The starting design is a 64-residue minibinder that lays a helix and a small sheet against its target, an AraC effector-binding domain-containing protein from Pseudomonadota. Every structure and every effect on binding described here comes from a computational model, with nothing measured.

Target sequence: MHIEEVQGLCIQGVSVRTCNADEAHPGSARIGALWGDFAAQVVPHLADGAVTYGVYHHYESDLNGSYDLLVGGDVLTRHATIDAQPWSVIDIQEGPYAVFRAQGAMPNAVIEAWGRVWAHFAEPNCPDQRAYTTDFERYGPDGVVDICIALTAT

Starting binder sequence: DIEEKVEKAKKAAEEAEKEFKKEVKKEKKKGKKEEYFVFVWPQQDFFPIFFYFGGKSKYYTIFF

Predicted complex (target, then binder):
Amino acid sequence: MHIEEVQGLCIQGVSVRTCNADEAHPGSARIGALWGDFAAQVVPHLADGAVTYGVYHHYESDLNGSYDLLVGGDVLTRHATIDAQPWSVIDIQEGPYAVFRAQGAMPNAVIEAWGRVWAHFAEPNCPDQRAYTTDFERYGPDGVVDICIALTAT
Amino acid sequence: DIEEKVEKAKKAAEEAEKEFKKEVKKEKKKGKKEEYFVFVWPQQDFFPIFFYFGGKSKYYTIFF
């Protein structure tokens, strides 16, 4: 884990509002379908070298409330506005993030990285506090995934 | 225990990926070059995983 000062970044893609309670049940889960929509609707319009993001935002409260998830890219092709549906848009909030890097064989590398997120914030004297502004997964070109958790400025 | 939950999730995810990779092999034989990626968003009691390749996808829910 390291702290990164993230610059603001505009991400465009497809979005859904959900909550963890709904995601626990196949009949009400929405995240899987959202990634399917991303694959069908957004991926054809990503520019070469574009980076895929999954962005969690508009938290009602914390992990127990509702939130939006946007799945998209940082750079779309010029023709994306001609052939595509209106894109959902989010600005990743500038500020400090706790970054947990997943490297190695997928999916296990990402699972281990999320385990480190849980362990870090579960420590009784954790020095970091989640802001619940924008949290994101950043899908790098070399099979690297960064899990970025927004922190309060203190 | 977080470490135990992670280990159980890894084992289940490996089995799910093995199953999905049968579809990946079929799509590669058709010449598909689209990215393979996995999305994971953990909950307290379960671990949702989404696999994607070449227009094929599979969503799994892994309980601890």

The binder's helix runs along the target's helical stretch from Pro107 to Ala119. Binder Ile2 rests on target Trp118, Lys10 forms a salt bridge with target Glu112, and Glu14 hydrogen-bonds to target Asn108. The sheet supplies aromatic rings: binder Phe39, Trp41, Phe47 and Phe50 cover a surface that includes target Ile31, Trp35, Tyr56 and Trp114. Every swap is made in the binder, and each variant is compared with its parent, the best design so far.

The first variant, carrying leucine in place of Lys10 and tyrosine in place of both Phe39 and Gln43, matches the parent in predicted binding. Leu10 keeps the helix packing but cannot form the salt bridge to target Glu112. Tyr39 leaves target Ile31, reaches Glu137 and Tyr139, and hydrogen-bonds to Tyr56, while Tyr43 gives up the hydrogen bond to target Asn20. Gains and losses may cancel, and the starting design remains the parent.

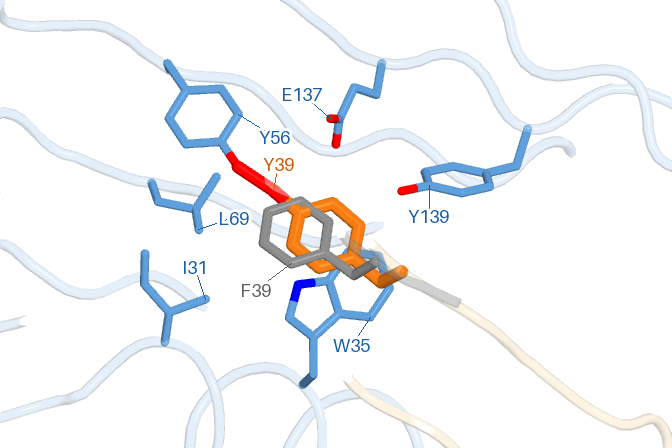
Tyrosine in place of Phe39 near target Trp35, Tyr56, Glu137 and Tyr139, with the old side chain gray, the new one orange and target residues blue. The close-ups each come from a single predicted structure, whose polar contacts are dashed; the text goes by what most predictions agree on, which may be fewer bonds.

Arginine in place of Lys10, glutamine in place of Glu14 and tyrosine in place of Phe39 are together predicted to preserve affinity. Arginine retains the positive charge and the salt bridge to target Glu112, though it leaves Ile111. Gln14 only grazes target Asn108, and Tyr39 trades target Ile31 and Trp35 for Tyr139. The Asn108 hydrogen bond seems dispensable in this combination.

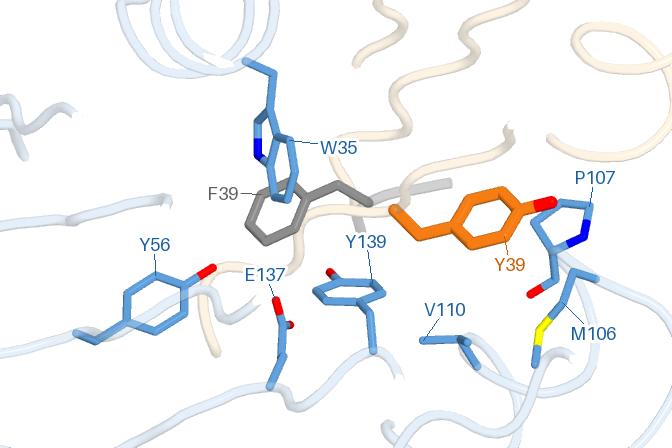
Tyrosine in place of Phe39, with target Trp35, Tyr56, Glu137 and Tyr139.

With methionine in place of Phe39, modelled recognition of the target equals the parent's. The flexible, nonpolar side chain stays on target Trp35 and exchanges Ile31 for Tyr139. An aromatic ring is apparently not required here.

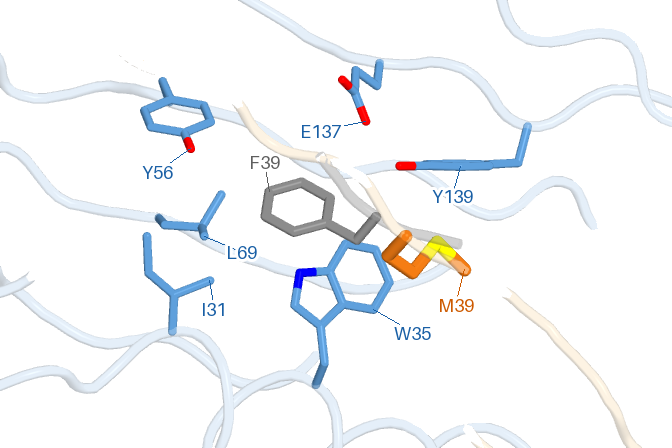
Methionine in place of Phe39, with target Ile31, Trp35 and Tyr139.

Valine in place of Ile49 gives a binder predicted to be on par with the parent. In the second strand, isoleucine makes only glancing contact with target Ile111, whereas the shorter valine sits against Pro107. One small nonpolar contact replaces another, and the parent stands.

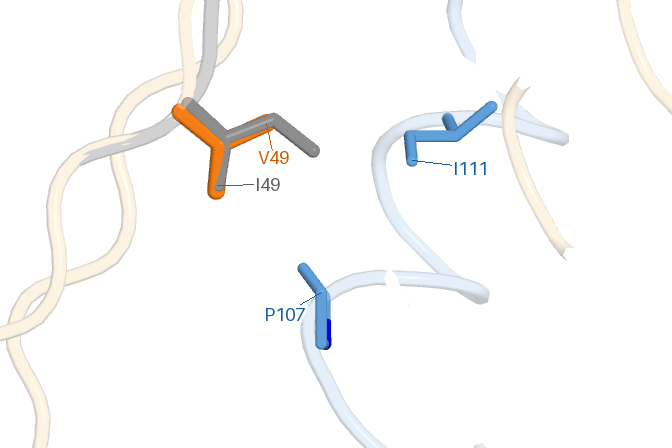
Valine in place of Ile49, with target Pro107 and Ile111.

For lysine in place of Phe37, phenylalanine in place of Trp41 and serine in place of Phe50, the computed verdict is no change. Lys37 loses the contact with target Phe38, and Ser50 keeps Trp35 but not Gly32. Where the tryptophan met target Ile31, Tyr56, Tyr67 and Trp114, Phe41 lies among Trp35, Gly54, Tyr56, Glu137 and Tyr139, with a backbone hydrogen bond to Tyr56. This new seat may offset the losses.

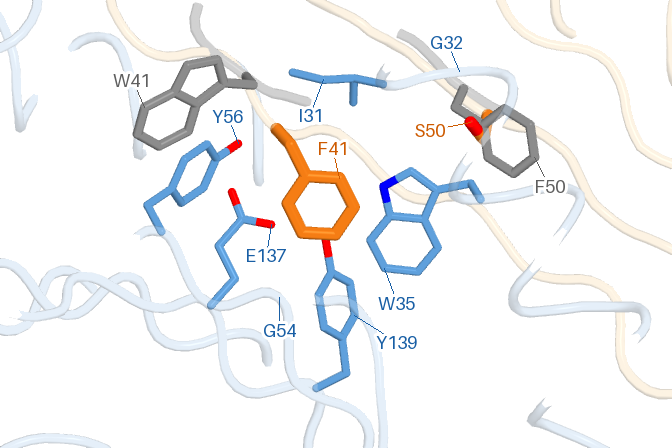
Phenylalanine in place of Trp41 and serine in place of Phe50, with target Gly32, Trp35, Gly54, Tyr56 and Tyr139.

Swapped into the parent, histidine in place of Trp41 and proline in place of Gln43 do not alter predicted binding. The smaller, polar histidine ring leaves target Ile31 and Trp114 but hydrogen-bonds to Tyr56 and Glu137. Pro43, in a loop, still touches target Asn20 without bonding to it. The pocket around position 41 appears to accept polar as well as nonpolar rings.

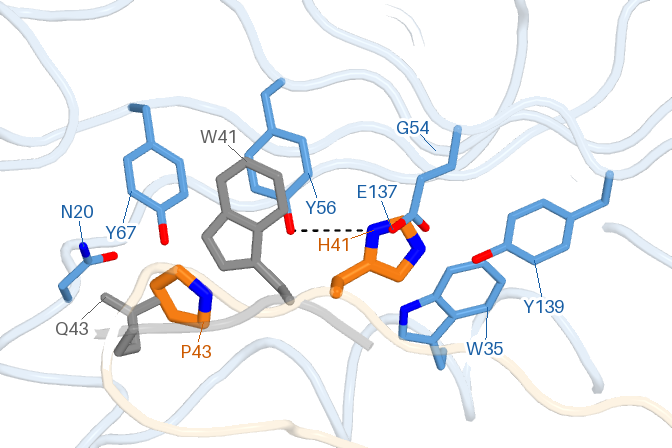
Histidine in place of Trp41 and proline in place of Gln43, with target Asn20, Gly54, Tyr56 and Glu137.

A binder carrying phenylalanine in place of Ala9, tyrosine in place of Phe39 and aspartate in place of Ile49 underperforms the parent in predicted binding. The model finds no reliable placement, so new contacts cannot be read. Ala9 and Ile49 both lie at the edge of target Ile111, where a charged aspartate could be costly, but no single swap can be blamed.

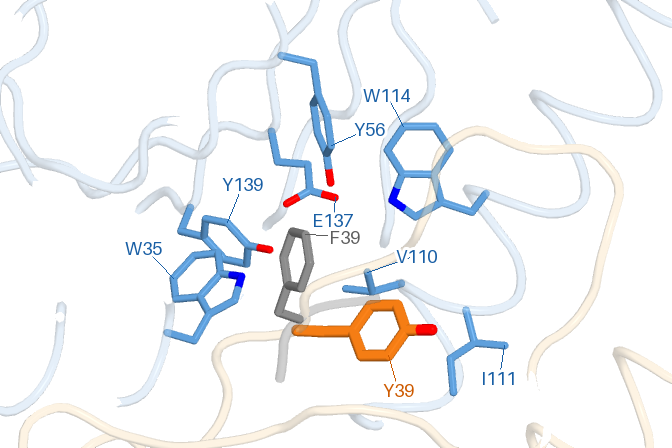
Tyrosine in place of Phe39, with target Trp35, Tyr56, Ile111 and Tyr139.

Histidine in place of Val6, glycine in place of Ala9 and methionine in place of Phe37 are predicted to reduce affinity. Again the bound arrangement is uncertain. In the parent, Val6 leans on target Glu112 and Phe37 on target Phe38. Disturbing those contacts could matter, as could glycine's tendency to loosen a helix.

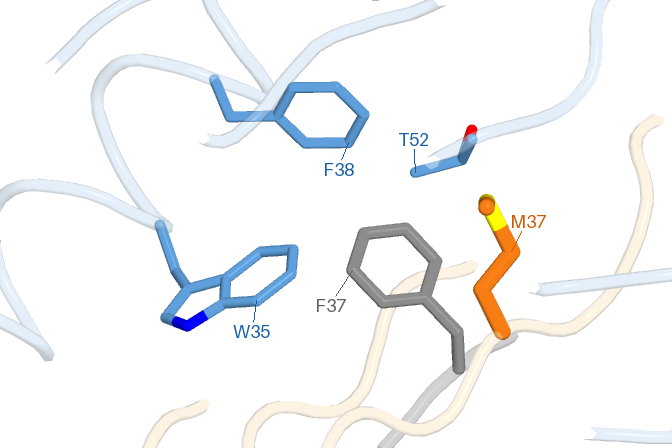
Methionine in place of Phe37, with target Trp35, Phe38 and Thr52.

With isoleucine in place of Phe39, predicted recognition is equal to the parent's. Like methionine, this branched side chain drops target Ile31 and touches Trp35 and Tyr139. The site seems to accommodate several nonpolar shapes.

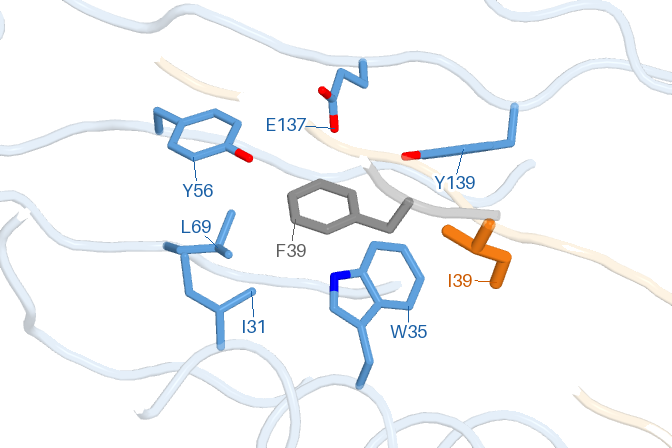
Isoleucine in place of Phe39, with target Ile31, Trp35 and Tyr139.

Tyrosine in place of Phe50 leaves the binder likely level with the parent, according to the model. The ring still covers target Gly32 and Trp35, and the added hydroxyl finds no partner there. Binder Tyr59 picks up target Ala29, without evident benefit.

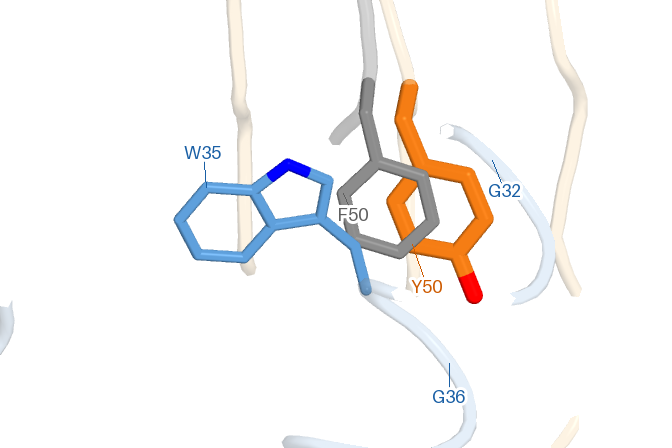
Tyrosine in place of Phe50, with target Gly32, Trp35 and Gly36.

The computed call for tyrosine in place of Phe39, on its own, is no change. The ring keeps target Trp35 and trades Ile31 for Tyr139, but makes no hydrogen bond to the target. In this setting it behaves much like the other side chains tried here, and the starting design is still the parent.

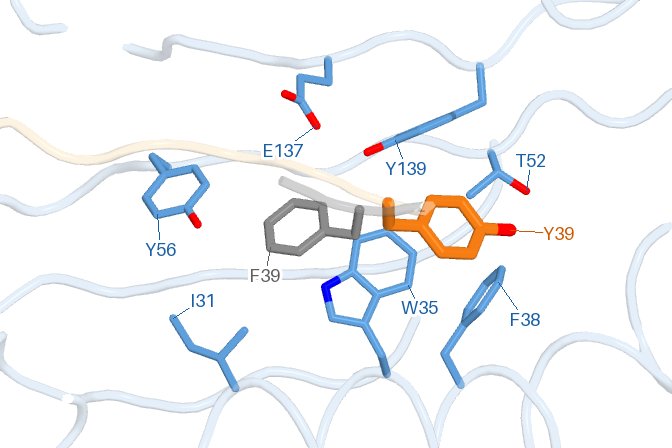
Tyrosine in place of Phe39, with target Trp35, Phe38, Thr52 and Tyr139.

Introduced together, tryptophan in place of Ala9, lysine in place of Glu35 and tyrosine in place of Pro48 boost predicted binding. Pro48 had no lasting contact with the target, but Tyr48 lies against target Ile31 and Glu23 and hydrogen-bonds to the latter. Tyrosine suits such a site, offering a ring to a nonpolar side chain and a hydroxyl to a carboxylate. Trp9 reaches target Ile111 and Trp118, while binder position 35, in a loop, stays clear of the interface. There are losses too, including binder Glu14's bond to target Asn108 and binder Phe47's contact with target Trp118. The credit cannot be divided, and all three swaps pass into the new parent.

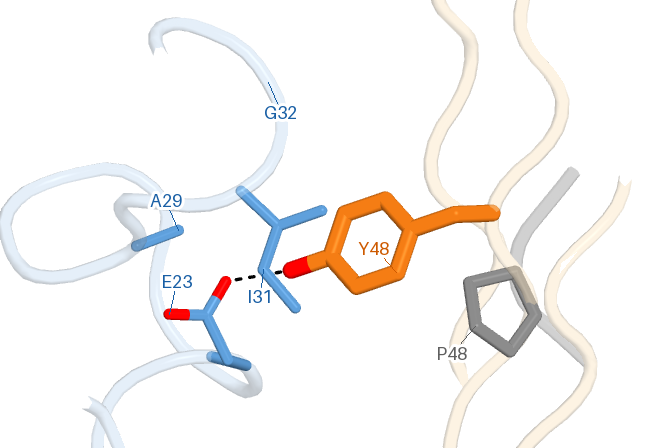
Tyrosine in place of Pro48, with target Glu23, Ala29, Ile31 and Gly32.

This binder, given phenylalanine in place of Ile2 and lysine in place of Pro42, falls short of its parent in predicted binding. No trustworthy complex emerges. Ile2 had fitted against target Gly115, Trp118 and Ala119, and Pro42 against Trp114. A larger ring might crowd the first site, or a charge might be unwelcome at the second. Neither swap is kept.

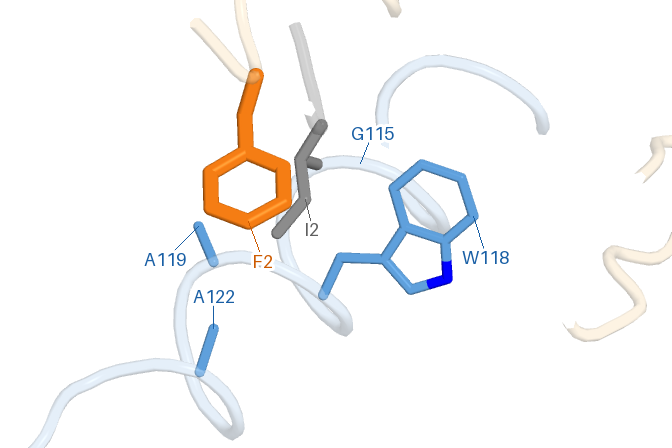
Phenylalanine in place of Ile2, with target Gly115, Trp118, Ala119 and Ala122.

Alanine in place of Trp9 and valine in place of Ile49 are predicted to enhance affinity by a large margin. The restored alanine gives up target Trp118 but keeps Ile111, and valine touches target Pro107 just as isoleucine does in this parent. Elsewhere, binder Glu14 regains its hydrogen bond to target Asn108, binder Phe37 reaches target Val43, and binder Gln43 reaches target Glu23, although binder Val40 and Phe63 lose contacts. Smaller side chains may let the binder settle better. Valine alone was neutral earlier, which hints at the removal of tryptophan, but that test used a different parent. This variant becomes the parent, retaining Lys35 and Tyr48.

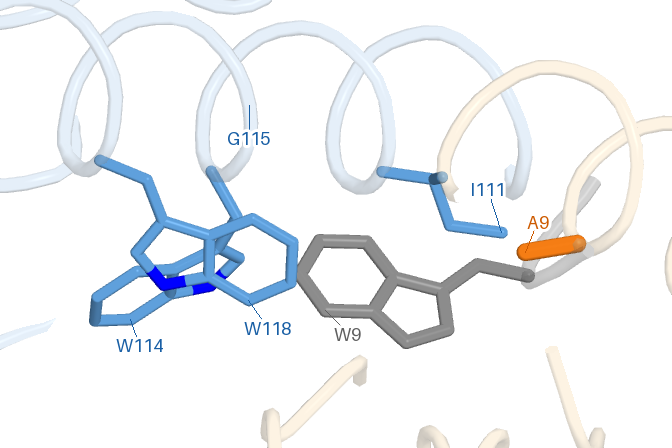
Alanine in place of Trp9, with target Ile111, Trp114, Gly115 and Trp118.

With methionine in place of Glu17 and phenylalanine in place of Tyr48, modelled recognition is far poorer than in the parent. Met17 still touches target Pro107, and Phe48 still lies on target Glu23 and Ile31, but without a hydroxyl it cannot hydrogen-bond to Glu23. That missing bond is a plausible cause, though the methionine may contribute, and binder Phe37 also loses target Val43. The parent keeps Glu17 and Tyr48.

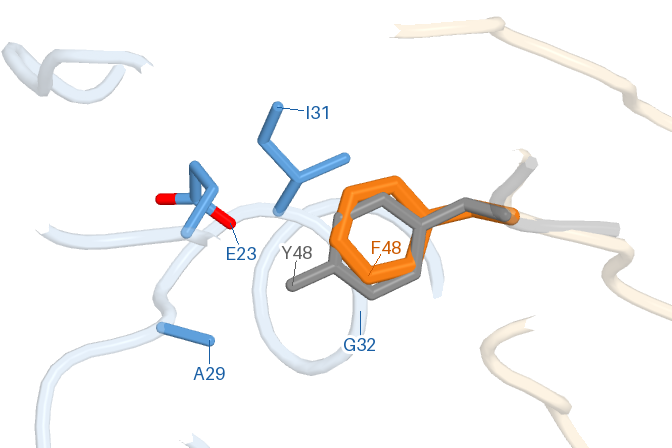
Phenylalanine in place of Tyr48, with target Glu23, Ala29, Ile31 and Gly32.

Tyrosine in place of Phe39 now gives a binder predicted to be tighter than the parent. Here the phenylalanine already sits among target Trp35, Phe38, Thr52 and Tyr139. Tyrosine preserves all of that and adds a hydrogen bond to Thr52. The same swap was neutral in the starting design, so the hydroxyl seems to pay off once the ring is seated within reach of this partner. The swap is kept.

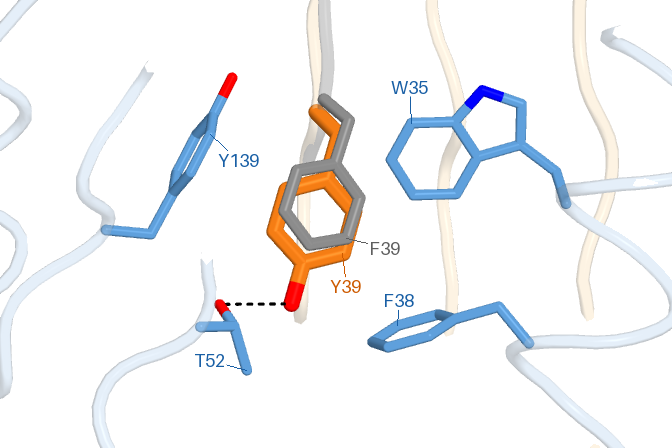
Tyrosine in place of Phe39, with target Trp35, Phe38, Thr52 and Tyr139.

This last variant is the best overall, with a confidently modelled interface and far better predicted binding than the start. It differs from the starting design by Lys35, Tyr39, Tyr48 and Val49.

Final binder sequence: DIEEKVEKAKKAAEEAEKEFKKEVKKEKKKGKKEKYFVYVWPQQDFFYVFFYFGGKSKYYTIFF

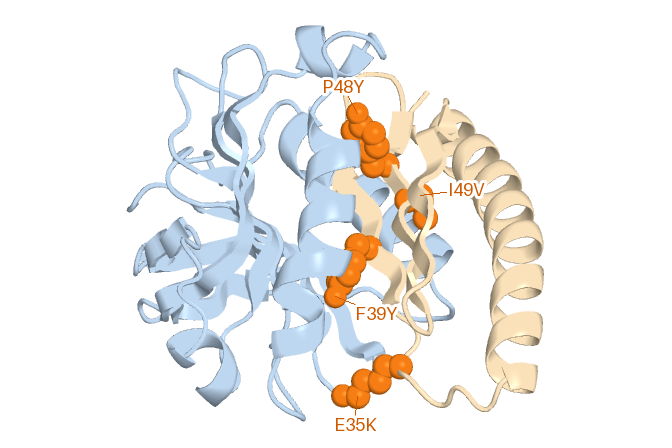
The whole final complex, with the target pale blue, the binder pale orange and the side chains that differ from the start as orange spheres.

Against this target, the predictions favor nonpolar packing with well-placed hydroxyls. Binder position 39 does best with a tyrosine that lies on target Trp35 and Tyr139 and bonds to Thr52. Position 48 appears to want a tyrosine that covers target Ile31 and bonds to Glu23, although that swap was never tested alone. Position 41 accepts several rings beside target Tyr56, and position 50 is tolerant. The best design also keeps Ile2, Pro42 and Phe47 over target Trp114 and Trp118, Lys10 paired with target Glu112, and Glu14 bonded to target Asn108. Near target Pro107 and Ile111, the predictions lean toward small nonpolar side chains, alanine at binder position 9 and valine at 49. Swaps to treat warily, each seen only in combination, are bulk or glycine at 9, charge at 42 or 49, rings at 2 or 6, methionine at 17, and above all the loss of the hydroxyl at 48.